# Fitting an antibody Fv to TusB

The binder covers a surface built from strands, an adjoining helix and nearby loops, where nonpolar side chains lie among acids and lysines. This surface belongs to the sulfurtransferase complex subunit TusB from Thalassotalea. The structures and binding outcomes here are all computer predictions, not measurements.

Target sequence: MLHIIRQSPFQQDISHELACLLTSHDEVVLIDDGVYFCQCLHLQLLLDKSKTVYLVQEHAQARGISAAKGTLGITFDELSTLILEANKTLTWQT

Starting Fv: VH: EVQLQQSGTVLARPGASVKMSCEASGYTFTSYLIHWVKQRPGQGLEWIGAIAPKRGFTSYIQKFKGKAKLTAVTSTTSVYMELSSLTNEDSAVYYCTLDTGSDPRGYWGQGTLVTVSA VL: EIVLTQSPVTLSVTPGDSVSLSCRASRDIGNYLHWFQQTSHESPRLLIKYASQLVSGIPSRFSGSGSGTDFTLSINSVETEDFGMYFCQQGLDDPETFGGGTKLEIK

A model of the two together, with the target as the first chain:
């Protein structure tokens, strides 16, 4: 499953709820305000459950955020590929 | 047991290309990023980039965009790094490394020495 | 990018001495600082993660402290196998960066 995180952990911290749902076969992509997870201590909870965590480079750059340890910055084209190839998606937004 | 086995020493001419390998075993290959690090003799460590083997997505530090190319082959659980347009500045040991569990950069390959000389 | 400055560049000691190595970050990185040892042309080995957490299998004479911008690796009673290079590394921001290293050598 692909988890799409659009909301900031500092607005509403969903780390524990998400960590309960994640399996080692799941993927996570941080988009929009979700890129603020790179500055959240609780990012490690997600990385412990899923080792494949992406973030959209342009959204991070717009916010002055770089990819955190264990995450990989991706392009809009790569995001599109990720969404189109996913069997199931779950979007986390406010 | 997690192992990263790297290919052997390369001696190359300026302007050539070199392709080195990192064969992974002892874990689920597609679940973890593989990172590459450069170390010039007597100098510190420099991160090059990473690959997500499941999708083949890559990220590079700006300095290595166009210089390094990472690819993955799932059937052999291997990652490759190709360095192009070699110069003396490319002479270094190159490591592949990964994070497992809670240990950041907990496993390293043995390194591949690249020597570029006329 | 985040610059990590290690000091001293070289530290000469006798086995049995206790030492401290410094790593300073160019901005606040919380506890996202890791320490590595590299001996005898071997691959780097992780010693301390998240500033202060000792990695399983690493001798208890190694310890880490600090947060924010100032970090310290301490070695209580240096043993002959400890001589080599020590690097700090930040994992908060891309690009991940390493310090220039501290060489621990026998006096």
């Amino acid at each position: 499953m692909l988890h799409i995180i659009r909301q900031s952990p500092f607005q509403q911290d969903i780390s524990h709820e998400l960590a309960c749902l994640l399996t080692s076969h799941d993927e996570v992509v941080l988009i929009d305000d979700g890129v603020y997870f790179c500055q959240c201590l609780h990012l490690q909870l997600l990385l412990d459950k899923s080792k494949t965590v992406y973030l959209v480079q342009e959204h991070a750059q717009a916010r002055g955020i770089s990819a955190a340890k264990g995450t990989l910055g991706i392009t809009f084209d790569e995001l599109s590929t990720l969404i189109l190839e996913a069997n199931k998606t779950l979007t986390w937004q406010t | 047991e997690v192992q990263l086995q790297q290919s052997g020493t390369v001696l190359a001419r300026p302007g050539a290309s070199v392709k080195m390998s990192c064969e992974a075993s002892g874990y689920t290959f597609t679940s973890y990023l593989i990172h590459w690090v450069k170390q010039r003799p007597g100098q510190g460590l420099e991160w090059i980039g990473a690959i997500a083997p499941k999708r083949g997505f890559t990220s590079y530090i700006q300095k290595f965009k166009g210089k390094a190319k990472l690819t993955a082959v799932t059937s052999t659980t291997s990652v490759y790094m190709e360095l192009s347009s070699l110069t003396n500045e490319d002479s270094a040991v190159y490591y592949c490394t990964l994070d497992t569990g809670s240990d950041p950069r907990g496993y390293w390959g043995q390194g591949t020495l690249v020597t570029v000389s006329a | 990018e985040i610059v990590l400055t290690q000091s001293p560049v070289t530290l000469s000691v006798t086995p049995g001495d206790s030492v401290s190595l410094s790593c300073r970050a160019s901005r606040d990185i919380g506890n996202y600082l890791h320490w590595f040892q590299q001996t005898s042309h071997e691959s780097p080995r992780l010693l301390i993660k998240y500033a202060s957490q000792l990695v399983s299998g690493i001798p208890s004479r190694f310890s880490g402290s600090g947060s924010g911008t100032d970090f310290t690796l301490s070695i209580n009673s240096v043993e002959t196998e400890d001589f080599g290079m020590y690097f700090c590394q930040q994992g908060l921001d891309d690009p991940e960066t390493f310090g220039g290293g501290t060489k621990l050598e026998i006096k």

HC and LC mark the binder's heavy and light chains, each numbered sequentially, and unmarked residues belong to the target. Each mutant is made from, and compared with, the reference: the best design so far.

## 1. HC F57N/S59F

Problem: In CDR-H2, HC Phe57 packs against target Tyr54, Ile74, Glu78 and Leu82, and HC Ser59 against Leu72. What does F57N/S59F do?

Solution: Predicted binding is much weaker, with no reliable pose. Asparagine probably covers this largely nonpolar patch poorly, though the new phenylalanine could also crowd Leu72.

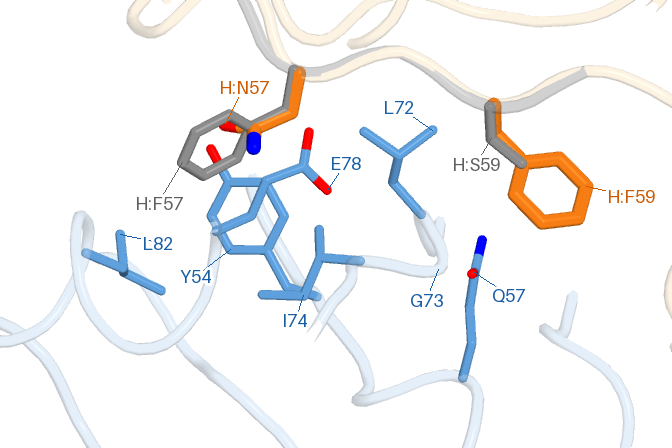
HC F57N/S59F on the reference pose near Tyr54, Leu72, Ile74 and Leu82, with old side chains gray, new ones orange and target residues blue. The close-ups each come from a single predicted structure, whose polar contacts are dashed; the description keeps to bonds found in a majority of the models.

## 2. HC S31H/T58F/G101Y

Problem: HC Ser31 grazes Ser24, Lys51 and Thr52, HC Thr58 brushes Leu72 and Gly73, and the HC Gly101 backbone hydrogen-bonds to Lys51. How does enlarging all three with S31H/T58F/G101Y fare?

Solution: The mutant ranks far lower and cannot be placed confidently. There may be too little room for the rings, but no single substitution can be blamed.

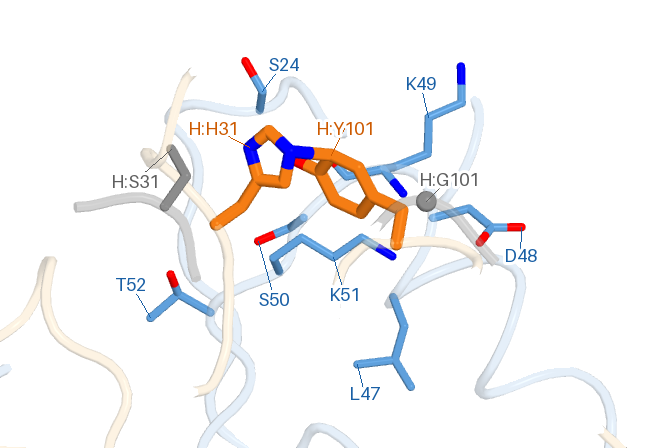
HC G101Y and S31H on the reference pose near Ser24, Lys51 and Thr52.

## 3. HC R55H and LC D93L

Problem: HC Arg55 forms salt bridges with Glu27 and Glu85 and packs on Leu82, while LC Asp93 in CDR-L3 rests on Ser66. What follows from HC R55H with LC D93L?

Solution: Predicted binding is stronger, and this becomes the reference. HC His55 hydrogen-bonds to both glutamates and packs on Glu27 and Leu82, while LC Leu93 stays on Ser66. Lys69 gains a salt bridge from HC Asp99 and a backbone hydrogen bond from LC Leu92. A compact polar ring may suit this mixed acidic and nonpolar site, though either substitution could be responsible.

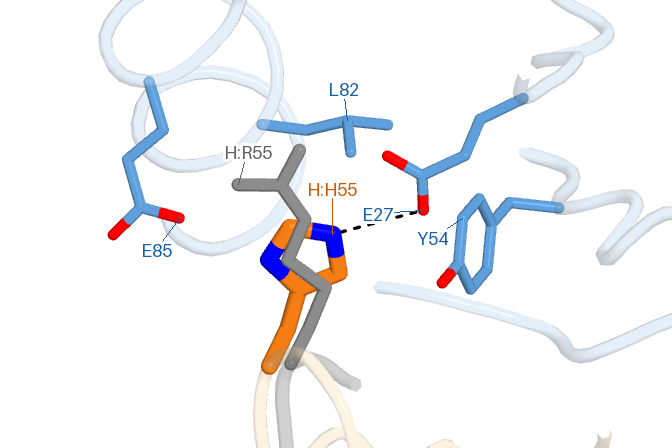
HC R55H among Glu27, Tyr54, Leu82 and Glu85.

## 4. HC Y32V/F57T

Problem: HC Tyr32 only skims Thr52, while HC Phe57 lies on the patch around Tyr54 and Ile74. What happens when Y32V/F57T replaces both rings?

Solution: This is a much poorer predicted binder, without a dependable pose. Threonine probably leaves the patch underfilled, and the tyrosine may also have supported its own loop.

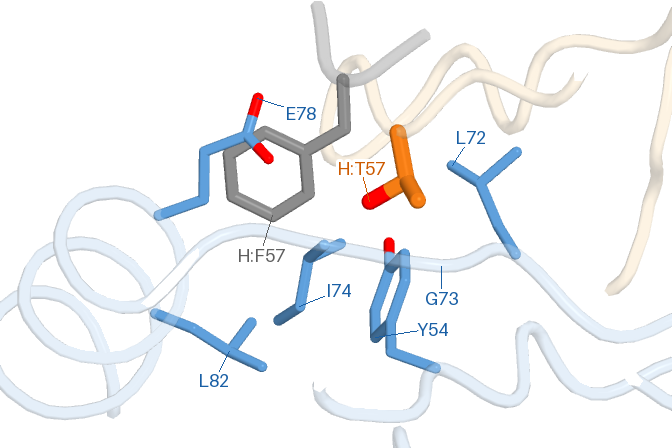
HC F57T on the reference pose near Tyr54, Ile74, Glu78 and Leu82.

## 5. HC F57A/S102G and LC L93Y

Problem: HC Phe57 sits against Tyr54, Ile74, Glu78 and Leu82, HC Ser102 has no lasting target contact, and LC Leu93 touches Ser66. How does HC F57A/S102G with LC L93Y compare?

Solution: Predicted binding is sharply reduced, and no convincing complex emerges. Shrinking the phenyl side chain to a methyl is a likely cause, although the other substitutions may contribute.

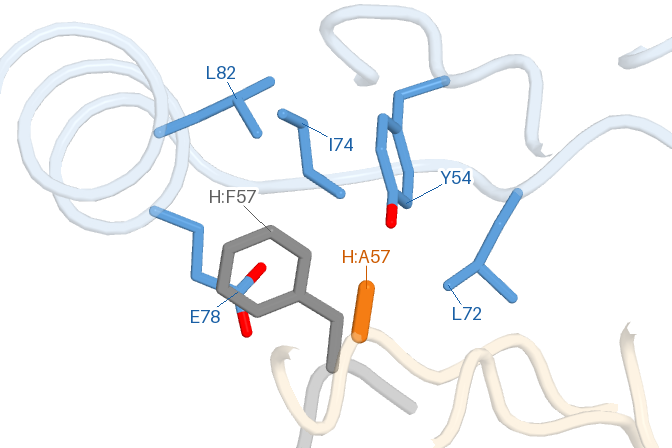
HC F57A on the reference pose near Tyr54, Ile74 and Leu82.

## 6. HC L33R and LC Y32H

Problem: HC Leu33 in CDR-H1 packs on Leu72. LC Tyr32 in CDR-L1 leans on Leu41 and hydrogen-bonds to its backbone. What is the effect of HC L33R with LC Y32H?

Solution: The pair ranks far lower, with an uncertain pose. A long, charged arginine plausibly fits badly against Leu72, and the shorter histidine may miss Leu41.

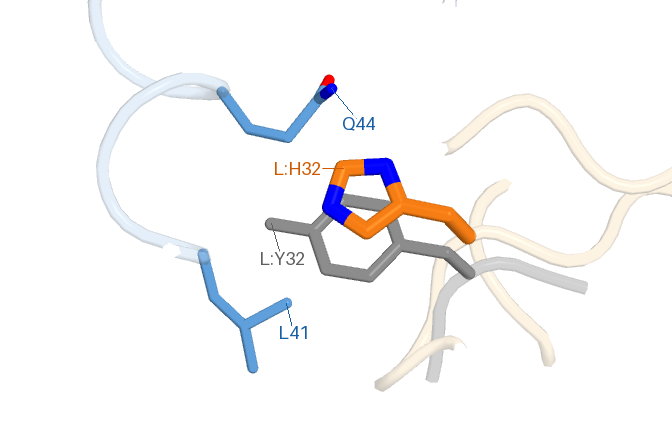
LC Y32H on the reference pose near Leu41 and Gln44.

## 7. LC D94V

Problem: LC Asp94 packs on Ala67, and their backbones share a hydrogen bond. What does D94V do?

Solution: Predicted binding is much stronger, making this the new reference. Valine keeps the same contacts, so they alone do not explain the gain. A nonpolar side chain probably settles against alanine more easily than a carboxylate, which is costly to strip of water.

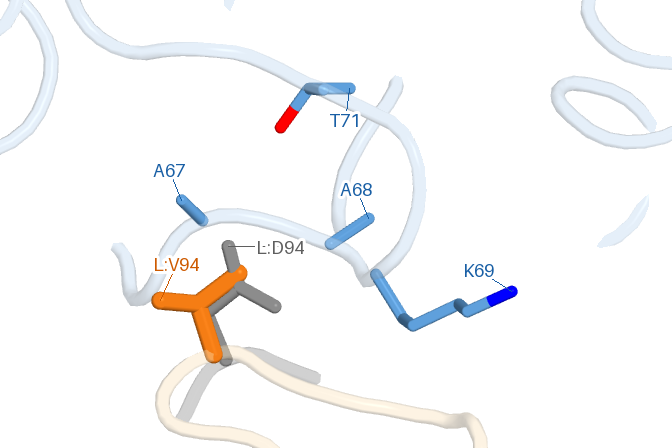
LC D94V beside Ala67, Ala68, Lys69 and Thr71.

## 8. HC T28N/G101P

Problem: HC Thr28 makes no persistent target contact, and HC Gly101 in CDR-H3 bonds through its backbone to Lys51. How does T28N/G101P fare?

Solution: Predicted binding is essentially unchanged, so the reference stays. HC Asn28 remains free of the target, and HC Pro101 loses the hydrogen bond and only grazes Gln44 and Asp48. That bond seems dispensable, unless the substitutions offset each other.

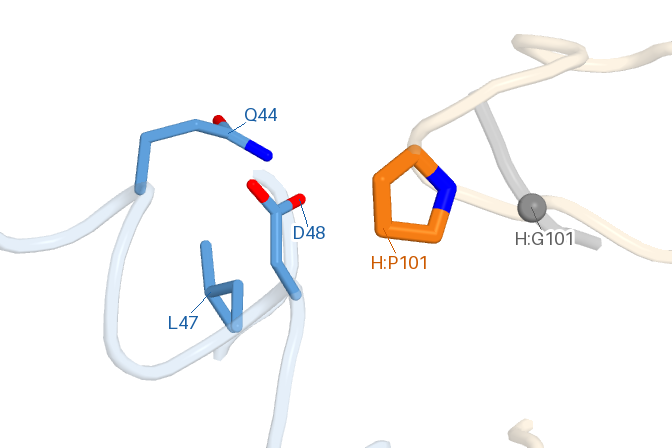
HC G101P near Gln44, Leu47 and Asp48, with the reference overlaid on the mutant's pose.

## 9. HC G101P

Problem: What happens when G101P alone alters HC Gly101, the backbone partner of Lys51?

Solution: The mutant ranks about level and is not kept. Proline brushes Gln44, Leu47 and Asp48, while HC Ser31 now packs on Lys51. These contacts may make up for the lost bond.

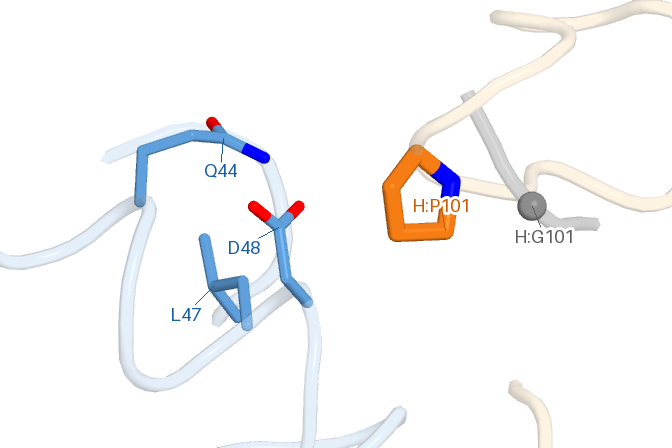
HC G101P beside Gln44, Leu47 and Asp48, with the reference laid onto the mutant's pose.

## 10. HC F57L and LC L93V

Problem: In the current reference, HC Phe57 reaches Thr81 as well as Tyr54, Ile74, Glu78 and Leu82, and LC Leu93 rests on Ser66. What comes of HC F57L with LC L93V?

Solution: Predicted binding is weaker. HC Leu57 holds most of the patch but loses Thr81, and LC Val93 still meets Ser66. Leucine may cover the surface less fully than a flat ring, though the valine's share is unknown.

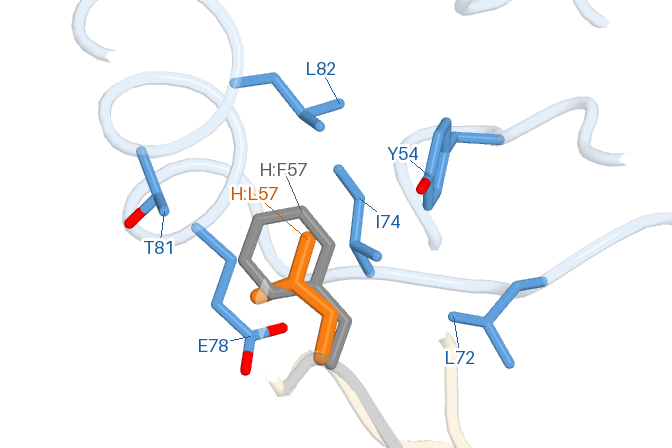
HC F57L among Tyr54, Ile74, Glu78, Thr81 and Leu82.

## 11. HC T28N

Problem: HC Thr28 in CDR-H1 has no regular partner on the target. What does T28N do by itself?

Solution: Predicted binding is about the same, and the reference stands. Asparagine finds no partner either, as expected for a polar exchange outside the interface.

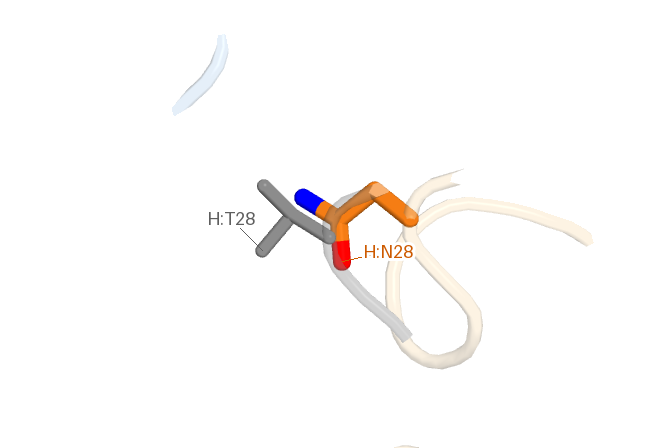
HC T28N, with no target residue near enough to show.

## 12. LC L93R

Problem: LC Leu93 packs on Ser66 in a target loop. How does a positive charge, introduced by L93R, fare here?

Solution: The mutant is a poorer predicted binder. Arginine gives up Ser66 and hydrogen-bonds to the Cys38 backbone instead. The new bond apparently does not repay the lost packing, and nearby Lys69 may disfavor the charge.

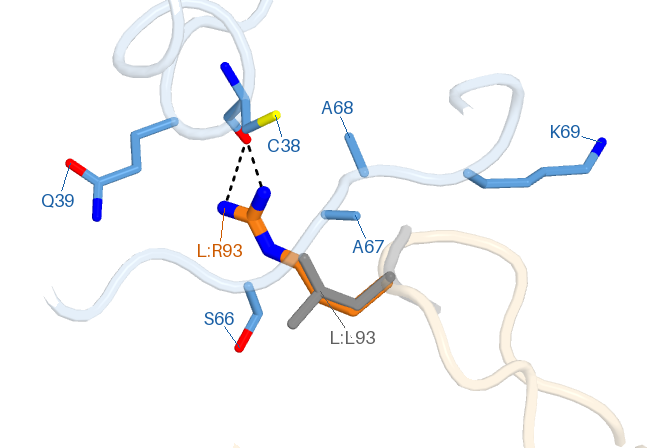
LC L93R near Cys38, Ser66 and Lys69.

## 13. HC F57I and LC E96S

Problem: HC Phe57 spans the patch from Tyr54 to Thr81 and Leu82, and LC Glu96 lies against Lys69. What results from HC F57I with LC E96S?

Solution: Predicted binding is reduced. HC Ile57 keeps Ile74, Glu78 and Leu82 and gains Leu72, but loses Tyr54 and Thr81. LC Ser96 still touches Lys69, without the complementary charge. Either loss could account for the drop.

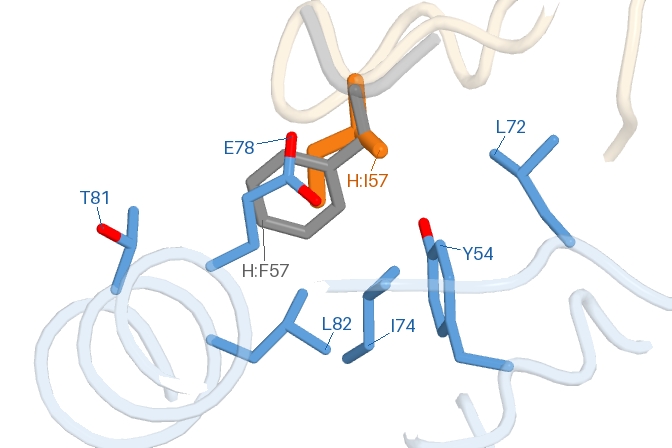
HC F57I among Tyr54, Leu72, Ile74, Thr81 and Leu82.

## 14. HC T30N/F57H and LC G91D

Problem: HC Thr30 has no stable target contact, HC Phe57 covers the Tyr54 patch, and LC Gly91 lightly touches Lys69. How does HC T30N/F57H with LC G91D compare?

Solution: It ranks far lower and yields no trustworthy pose. Histidine may be too polar for the patch despite its ring, or aspartate may disturb CDR-L3 near Lys69.

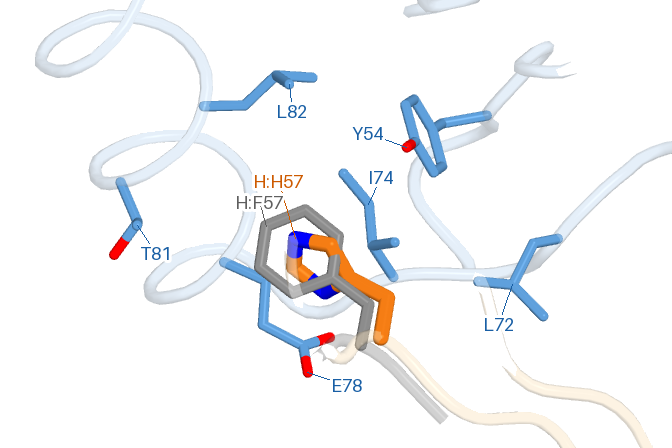
HC F57H on the reference pose near Tyr54, Ile74, Thr81 and Leu82.

## 15. LC L93E

Problem: LC Leu93 sits against Ser66. What does a negative charge, introduced by L93E, do here?

Solution: Predicted binding is practically unchanged, and leucine stays. Glutamate keeps the Ser66 packing and adds a hydrogen bond to it. This position evidently need not be nonpolar, and contact with Ser66 or the sign of the charge may be what separates glutamate from arginine.

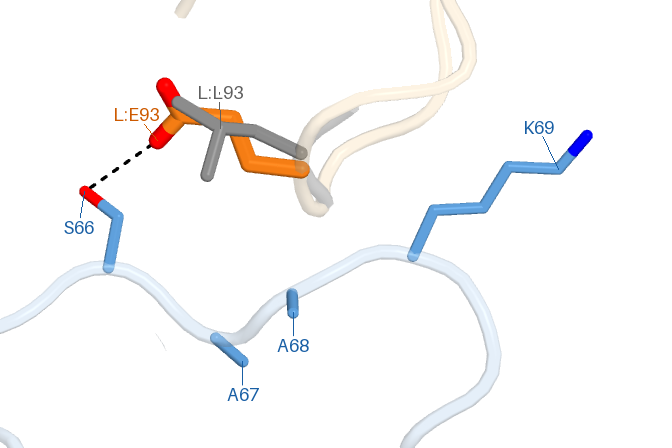
LC L93E beside Ser66, Ala67 and Lys69.

## 16. HC T28N/T100Y and LC Y32K

Problem: Neither HC Thr28 nor HC Thr100 steadily touches the target, and LC Tyr32 now only grazes Leu41. What follows from HC T28N/T100Y with LC Y32K?

Solution: Predicted binding is improved, and all three substitutions enter the reference. LC Lys32 hydrogen-bonds to Gln44, HC Asn28 brushes His25, and HC Tyr100 has no steady contact. Since T28N alone was neutral, the gain more likely comes from the lysine's bond or an effect of tyrosine on CDR-H3 shape.

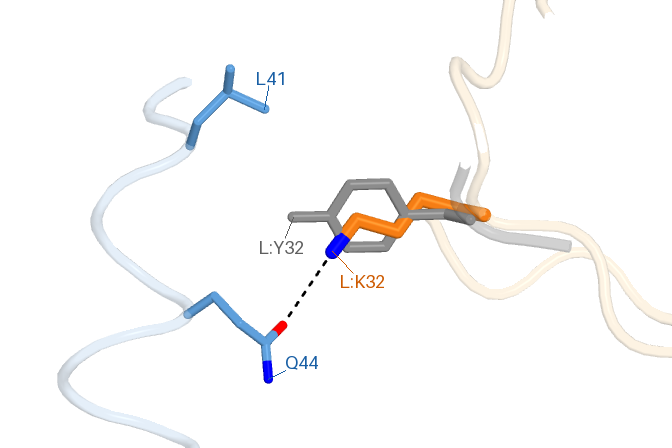
LC Y32K near Leu41 and Gln44.

## 17. HC R105K and LC P95Q

Problem: HC Arg105 lies close to the similarly charged Lys69, and LC Pro95 has no consistent target contact. What does HC R105K with LC P95Q do?

Solution: This is a better predicted binder and becomes the reference. The like charges remain close, and LC Gln95 gains no contact. Elsewhere, HC Ser31 packs on Lys51 and makes a backbone hydrogen bond to Thr52, and LC Val94 reaches Thr71. HC Phe57 loses Thr81, and LC Glu96 leaves Lys69. The benefit seems indirect, perhaps from loops resettling, and cannot be assigned to either substitution.

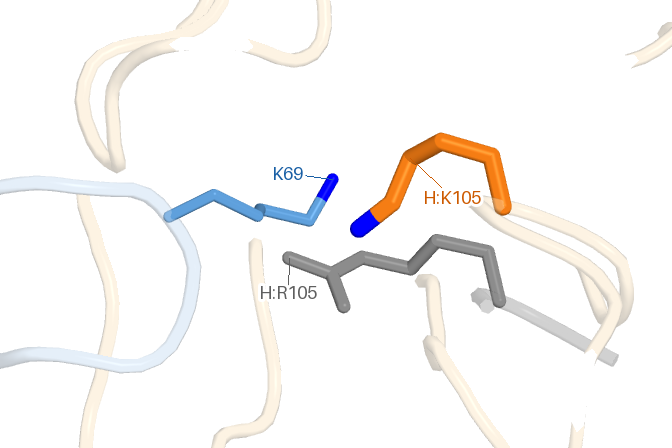
HC R105K near Lys69.

## 18. HC L33Y

Problem: HC Leu33 packs on Thr52 and Leu72. How does L33Y fare?

Solution: Predicted binding is far weaker, and the pose becomes unreliable. The site probably fits leucine closely and cannot take a longer side chain with a polar tip, which would also fit the earlier arginine result.

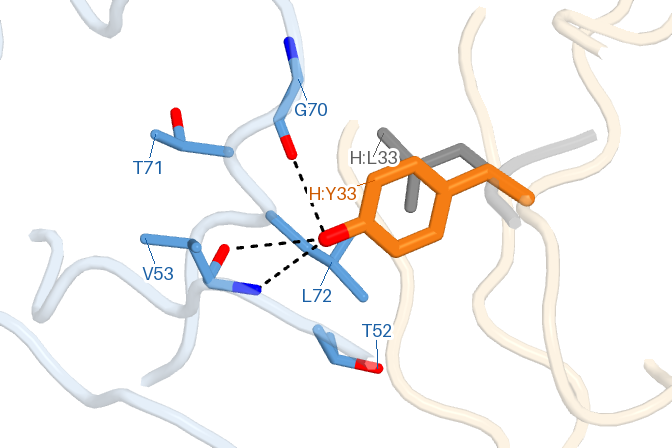
HC L33Y near Thr52, Thr71 and Leu72.

## What the target wants from a binder

The best design is mutant 17, which carries HC T28N/R55H/T100Y/R105K and LC Y32K/D93L/D94V/P95Q. It has a confidently modelled interface and ranks far higher than the starting Fv.

Final Fv: VH: EVQLQQSGTVLARPGASVKMSCEASGYNFTSYLIHWVKQRPGQGLEWIGAIAPKHGFTSYIQKFKGKAKLTAVTSTTSVYMELSSLTNEDSAVYYCTLDYGSDPKGYWGQGTLVTVSA VL: EIVLTQSPVTLSVTPGDSVSLSCRASRDIGNKLHWFQQTSHESPRLLIKYASQLVSGIPSRFSGSGSGTDFTLSINSVETEDFGMYFCQQGLLVQETFGGGTKLEIK

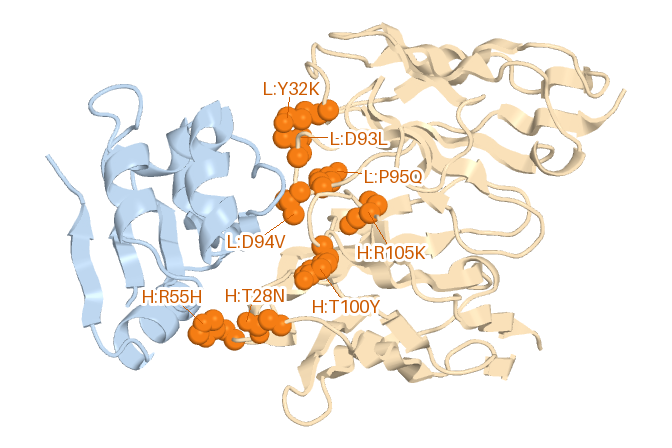
The final complex, with the target pale blue, the binder pale orange and side chains that differ from the start as orange spheres.

The predictions favor a nonpolar center, with leucine at HC 33 against Thr52 and Leu72, and phenylalanine at HC 57 across Tyr54, Ile74, Glu78 and Leu82. Every mutant replacing HC Phe57 ranks lower, with leucine and isoleucine costing least, although each carries other substitutions too. The clearest gain is valine in place of aspartate at LC 94, beside Ala67.

Around this center, the favored design supplies polar partners: HC Lys54 and HC His55 for Glu27, that histidine again for Glu85, and HC Asp99 for Lys69. The CDR-L3 backbone bonds to Ala67 and Lys69, and the HC Ser31 backbone to Thr52. LC 93 accepts leucine or glutamate against Ser66.

The predictions argue against small or polar residues at HC 57, longer side chains at HC 33, arginine at LC 93 and aspartate at LC 94.